# Nanobody mutations at a helical site on a plant glutaredoxin domain

The target is a glutaredoxin domain-containing protein from Pentapetalae, a group of flowering plants, and the sequence used may represent one domain of it. The binder is a 115-residue nanobody.

Target sequence: MDTLRPLVDEKPVVIFSKNSTDPVSHSMKHLFISYGANPIVYELNELSNRQEVENALGTMGHVPSVPAIFIGGNFIGGANDVISLQVRGELAQRLIDARAIWVWNGDR

Starting nanobody: QVQLQESGGGLVQPGGSLRLSCAASGSSISGYIVGWYRQPPGKQREWVATILTTGTPFYADSVKGRFAISRDNAKNTVYLQMNDLKPEDTAVYYCNALGVDDDSWGQGTQVTVSS

The site is helical and draws on two stretches of the target, Pro23 to Tyr35 and Ala79 to Val87. Residues are numbered sequentially along each chain, without an antibody numbering scheme. All structures and outcomes described here are computational predictions, and none has been verified by measurement. Each mutant is built on and compared with the incumbent, the best design up to that point. Mutations always refer to the nanobody.

## 1. Leu52→Gln + Leu98→Gln

With Leu52→Gln + Leu98→Gln, predicted binding is much weaker, and the starting design remains the incumbent. Leu52 in CDR2 originally rests against target His30 and Leu31, and Leu98 in CDR3 against target Ile83. The mutant cannot be placed reliably on the target. Polar amides may be poor substitutes at these largely nonpolar contacts, although the pair does not reveal which mutation is responsible.

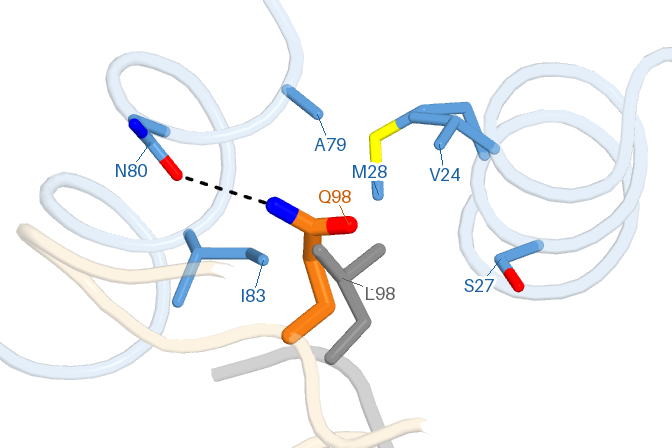
Leu98→Gln near target Val24, Ala79 and Ile83, with the old side chain gray, the new one orange and target residues blue. Each close-up shows one of several predicted models, with close polar atoms joined by dashes; the description keeps to bonds found in a majority of the models.

## 2. Val100→Pro

Val100→Pro gives stronger predicted binding and becomes the incumbent. In CDR3, valine touches target Ile83 and Ser84 and forms a backbone hydrogen bond with target Asn80. Proline keeps the side-chain contacts but loses the bond. Its ring restricts the backbone, so it may hold the loop in a suitable shape and more than repay that loss.

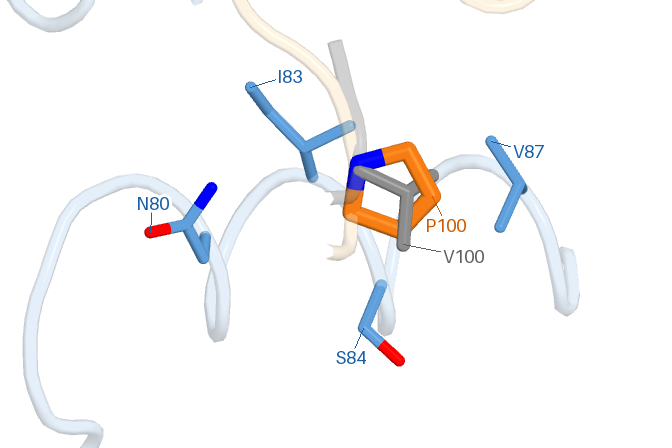
Val100→Pro beside target Asn80, Ile83, Ser84 and Val87.

## 3. Ile33→Tyr

Predicted binding is much weaker with Ile33→Tyr, which is discarded. The nanobody's Ile33, in CDR1, lies against target Leu31 and Ile83, bridging the two stretches of the site. With tyrosine, no dependable bound arrangement emerges. The large ring and its hydroxyl probably fit poorly between these aliphatic side chains.

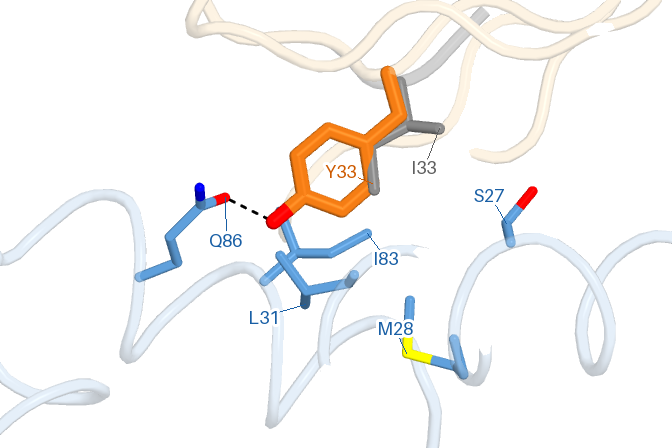
Ile33→Tyr among target Ser27, Leu31, Ile83 and Gln86.

## 4. Asp103→Phe

Asp103→Phe makes predicted binding much stronger and is carried forward. The CDR3 aspartate only grazes target Val24, whereas phenylalanine lies against both Pro23 and Val24. Nanobody Phe58 also gains contact with target Ile33. The likely benefit is that a hydrophobic side chain replaces a charge next to a nonpolar patch.

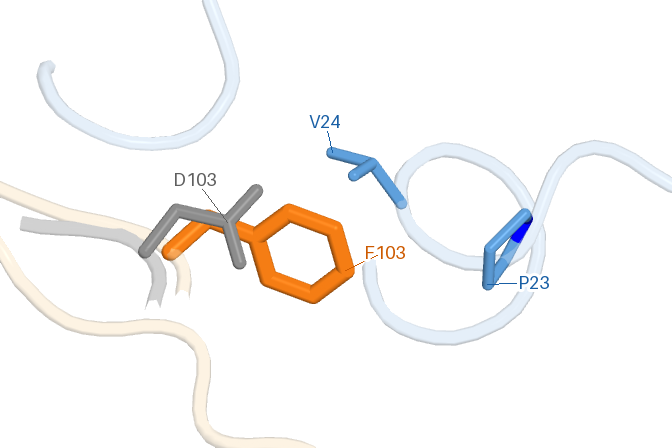
Asp103→Phe beside target Pro23 and Val24.

## 5. Thr56→Arg

Thr56→Arg leaves predicted binding about the same and is not kept. Threonine at this CDR2 position has no consistent contact with the target, while the longer arginine reaches target Ser34. A flexible, charged side chain touching a small polar residue apparently adds little.

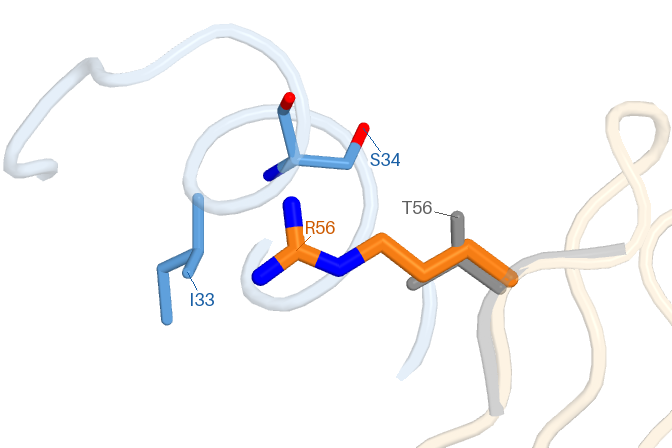
Thr56→Arg near target Ile33 and Ser34.

## 6. Ile33→Val + Pro100→Leu

For Ile33→Val + Pro100→Leu, predicted binding is much weaker, so the incumbent stands. The shorter Val33 gives up target Leu31 and Ile83 and only brushes Ser27. Leu100 still meets target Ile83 and Ser84.

Elsewhere, hydrogen bonds from nanobody Gly99 to target Asn80 and from nanobody Thr53 to target Gln86 disappear, as does the Leu52 contact with target His30. Nanobody Tyr37 gains a hydrogen bond to the backbone of target Pro23, and Phe58 reaches target Ser34. Lost packing at position 33, a looser CDR3, or both could explain the result.

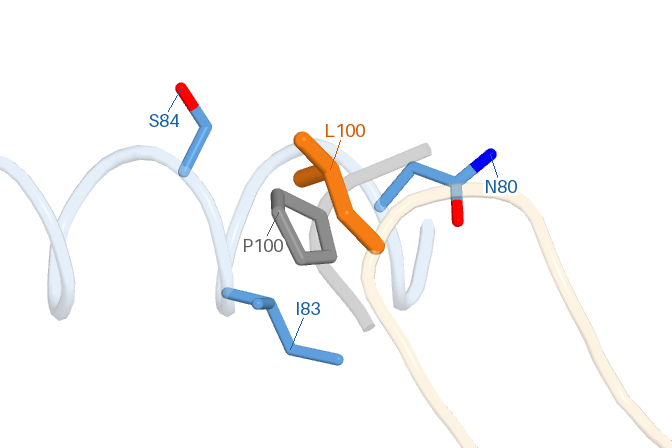
Pro100→Leu beside target Asn80, Ile83 and Ser84.

## 7. Thr50→Phe

Thr50→Phe yields much weaker predicted binding and is dropped. In the incumbent, this CDR2 threonine makes only slight contact with target His30. Phenylalanine presses against target Ser27 and His30, but nanobody Leu52, Phe58 and Phe103 lose their contacts with target His30, Ile33 and Pro23, respectively. The ring seems to act as a wedge, gaining local contact at its neighbors' expense.

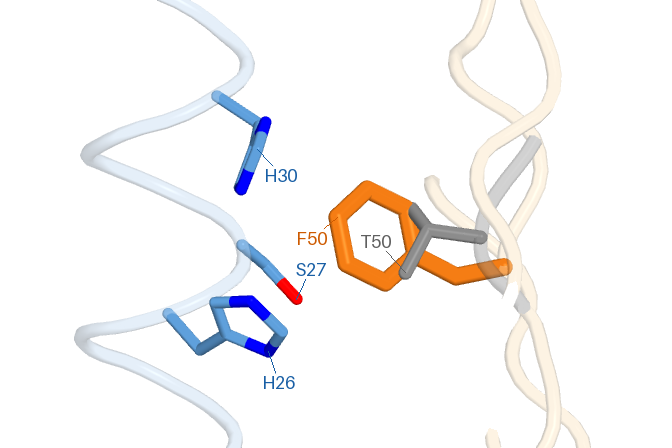
Thr50→Phe facing target His26, Ser27 and His30.

## 8. Pro100→Arg + Phe103→Tyr

The combination Pro100→Arg + Phe103→Tyr has much weaker predicted binding and is set aside. Arg100 preserves the contacts with target Ile83 and Ser84, while Tyr103 keeps target Val24 but loses Pro23. Nanobody Gly99 and Asp102 both lose their backbone hydrogen bonds to target Asn80. This suggests a displaced CDR3, though the shares of the two mutations cannot be separated.

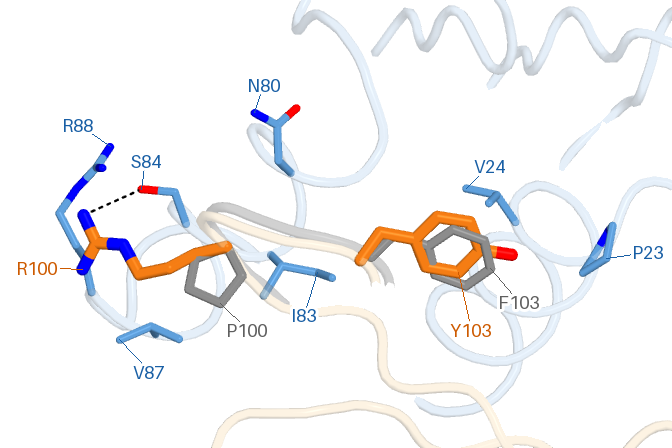
Pro100→Arg + Phe103→Tyr with target Pro23, Val24, Asn80, Ile83 and Ser84.

## 9. Leu52→Val + Phe103→Leu

Predicted binding is essentially unchanged by Leu52→Val + Phe103→Leu, and the incumbent is retained. Val52 maintains the contacts with target His30 and Leu31. Leu103 only skims target Val24, where phenylalanine covers both Pro23 and Val24, and nanobody Asp102 loses its bond to target Asn80.

New contacts from nanobody Thr50 to target His30 and from Thr56 to target Ser34 may compensate. The result also hints that removing aspartate from position 103 matters alongside the packing a ring provides.

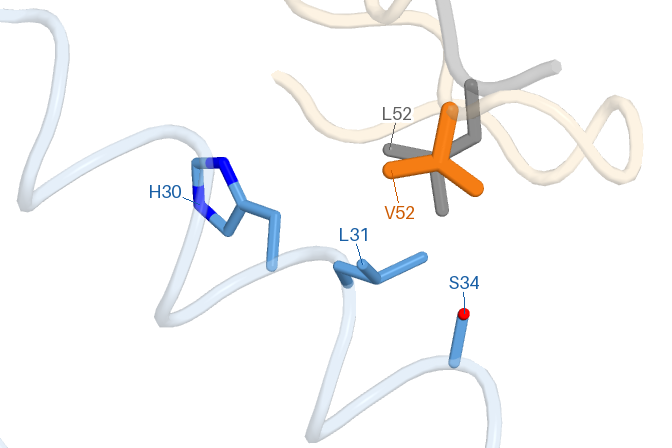
Leu52→Val beside target His30, Leu31 and Ser34.

## 10. Phe58→Leu

Phe58→Leu makes no appreciable difference to predicted binding and is not adopted. The CDR2 phenylalanine touches target His30 and Ile33, whereas leucine reaches only His30.

Contacts shift across the interface. Nanobody Trp47 trades target His30 for Pro23, Leu52 gains target Ser27, and Pro100 gains target Val87. Meanwhile, nanobody Ile33 loses target Leu31 and Phe103 loses target Pro23. These changes appear to balance, suggesting that position 58 need not be aromatic.

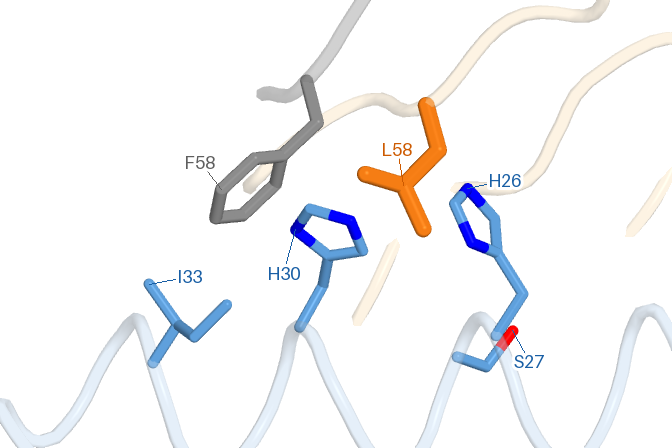
Phe58→Leu near target His26, His30 and Ile33.

## 11. Leu98→Ala + Gly99→Ser

Under Leu98→Ala + Gly99→Ser, predicted binding is much weaker, and neither mutation is kept. In the incumbent, Leu98 nestles against target Val24, Ala79 and Ile83, while the Gly99 backbone bonds to target Asn80. The mutant has no reliable modelled position on the target. Alanine would leave hydrophobic space unfilled, and serine might disturb a backbone shape suited to glycine. Either could be enough.

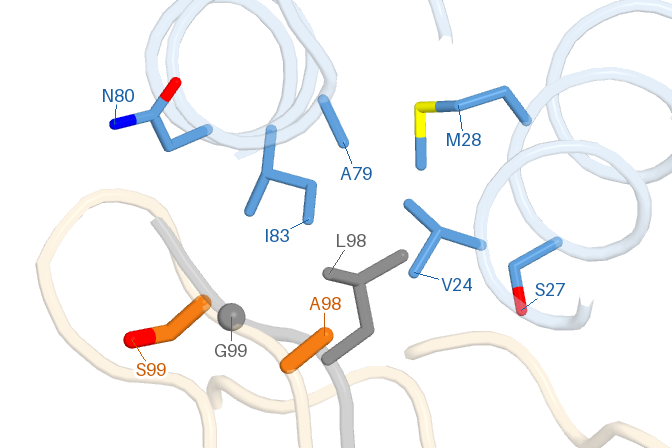
Leu98→Ala + Gly99→Ser near target Val24, Ala79, Asn80 and Ile83.

## 12. Asp102→Leu

Asp102→Leu leads to much weaker predicted binding, leaving the incumbent in place. The backbone of this CDR3 aspartate forms a hydrogen bond with target Asn80, whereas leucine makes no lasting contact. Nanobody Gly99 also loses its bond to Asn80, although Tyr37 gains one to the backbone of target Pro23. Because the lost bonds involve the nanobody's backbone, the aspartate side chain probably acts indirectly by supporting the loop's shape.

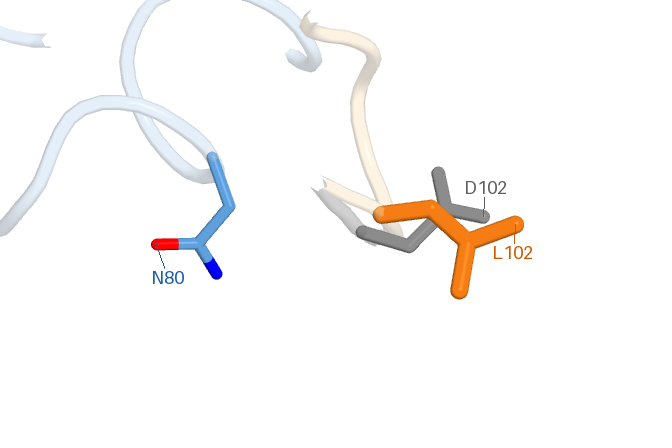
Asp102→Leu near target Asn80.

## 13. Pro100→Lys

With Pro100→Lys, predicted binding is much weaker, so proline stays. Lysine touches target Ile83 but no longer Ser84. Nanobody Ile33 loses target Ile83, and both Gly99 and Asp102 lose their bonds to target Asn80.

Unlike mutants 6 and 8, this one isolates position 100. The Gly99 bond disappears in all three, consistent with longer, flexible side chains unsettling a loop that accommodates compact valine and favors proline.

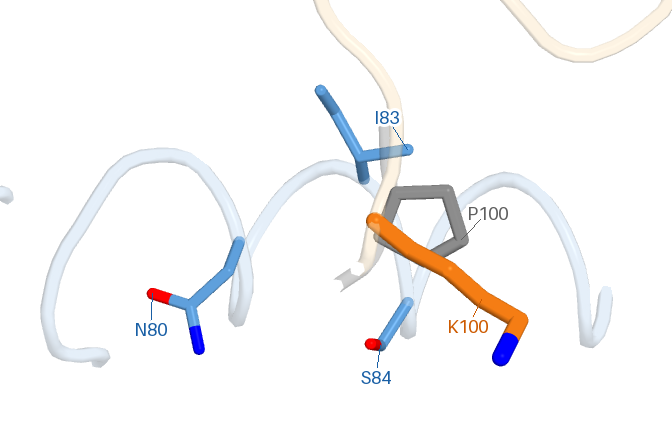
Pro100→Lys beside target Asn80, Ile83 and Ser84.

## 14. Leu52→Ser + Asn96→Ser

Leu52→Ser + Asn96→Ser holds predicted binding roughly level and is not carried forward. Ser52 gives up target His30 and Leu31 and just reaches Ser34. In CDR3, Ser96 loses asparagine's marginal contact with target Pro23, and Asp102 loses its bond to target Asn80.

Nanobody Thr50 now both contacts and hydrogen-bonds to target His30, and Thr53 settles against target Gln86, perhaps offsetting the losses. This tolerance at position 52 points toward Leu98→Gln as the likelier problem in mutant 1.

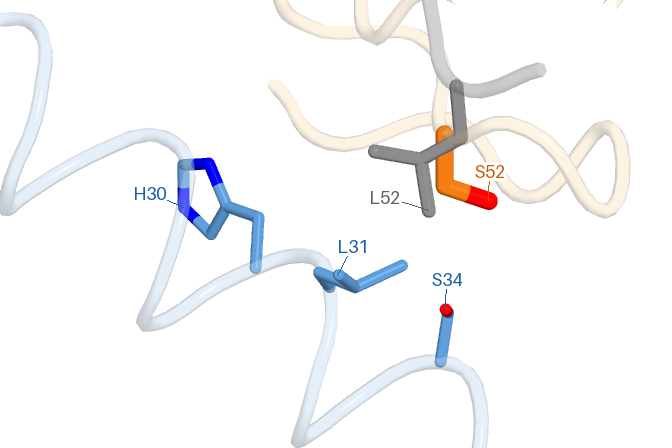
Leu52→Ser beside target His30, Leu31 and Ser34.

## 15. Thr54→Tyr + Asp101→Ala

Predicted binding is stronger with Thr54→Tyr + Asp101→Ala, and this mutant becomes the incumbent. Thr54 in CDR2 has no regular target partner, but tyrosine lies against target Gln86 and forms a hydrogen bond with its backbone. Position 101 in CDR3 only grazes target Asn80 with either side chain, and nanobody Phe103 loses target Pro23. The tyrosine contacts offer the most visible explanation, but removing the aspartate's charge may also contribute.

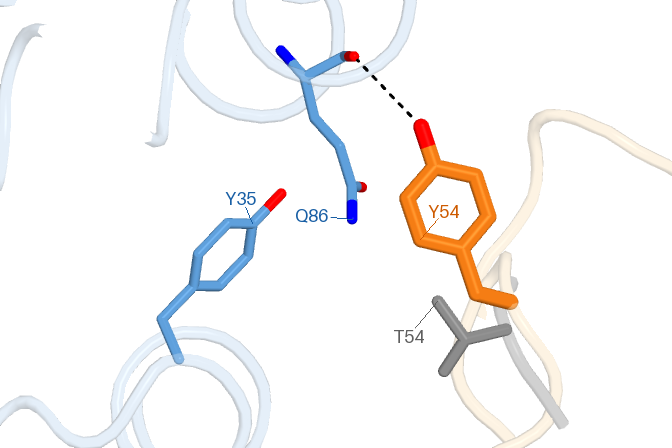
Thr54→Tyr near target Tyr35 and Gln86.

## 16. Leu98→Val

Leu98→Val results in much weaker predicted binding and is rejected. Valine retains target Val24 and Ile83 but falls short of Ala79. A new hydrogen bond from nanobody Tyr37 to the backbone of target Pro23 does not make up the difference. Together with mutants 1 and 11, this suggests that the position needs leucine's reach and shape as well as its hydrophobicity.

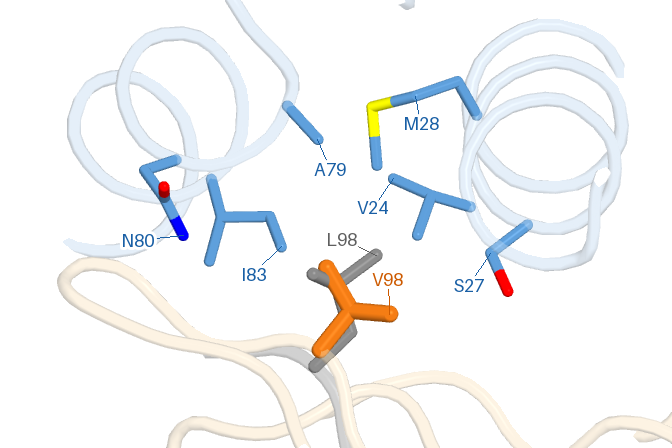
Leu98→Val among target Val24, Ala79, Asn80 and Ile83.

## The best design and what the target favors

The best design overall is mutant 15, which carries Thr54→Tyr + Val100→Pro + Asp101→Ala + Asp103→Phe. Its interface is modelled with confidence, and its predicted binding is much stronger than that of the starting nanobody.

Final nanobody: QVQLQESGGGLVQPGGSLRLSCAASGSSISGYIVGWYRQPPGKQREWVATILTYGTPFYADSVKGRFAISRDNAKNTVYLQMNDLKPEDTAVYYCNALGPADFSWGQGTQVTVSS

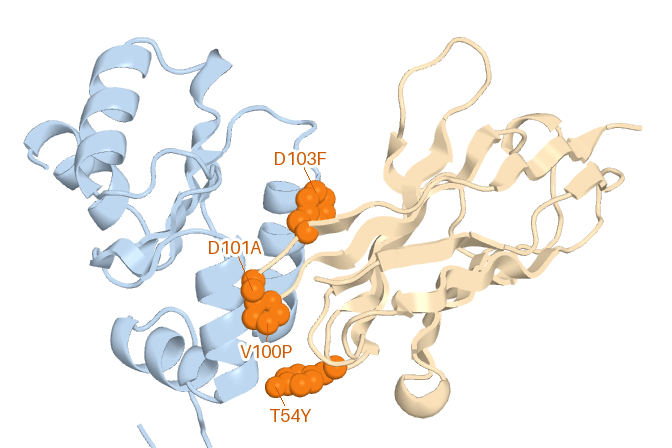
The final complex, with the target pale blue, the nanobody pale orange and side chains that differ from the start as orange spheres.

The predictions favor a closely fitted aliphatic center. Nanobody Ile33 meets target Ser27, Leu31 and Ile83, while Leu98 meets target Val24, Ala79 and Ile83. Beside them, compact Pro100 rests on target Ile83 and Ser84, and Gly99 and Asp102 present their backbones to target Asn80. The Gly99 bond appears the more important, since the Asp102 bond can be lost without a net predicted cost.

Around this center, the predictions favor a hydrophobic residue at nanobody position 103, next to target Val24. They also favor Tyr54, tested only together with Ala101, which joins Thr53 in hydrogen bonding to target Gln86. The framework residues remain untested: Tyr37 and Trp105 cover target Pro23, and Trp47 covers target His26 and His30. Nanobody positions 52, 56 and 58 appear more tolerant.

The changes to avoid, according to the predictions, are bulky rings at nanobody positions 33 and 50, shorter or polar replacements for Leu98, long side chains at position 100, and leucine in place of Asp102. Added contact seems useful only when it leaves the central packing and the CDR3 backbone undisturbed.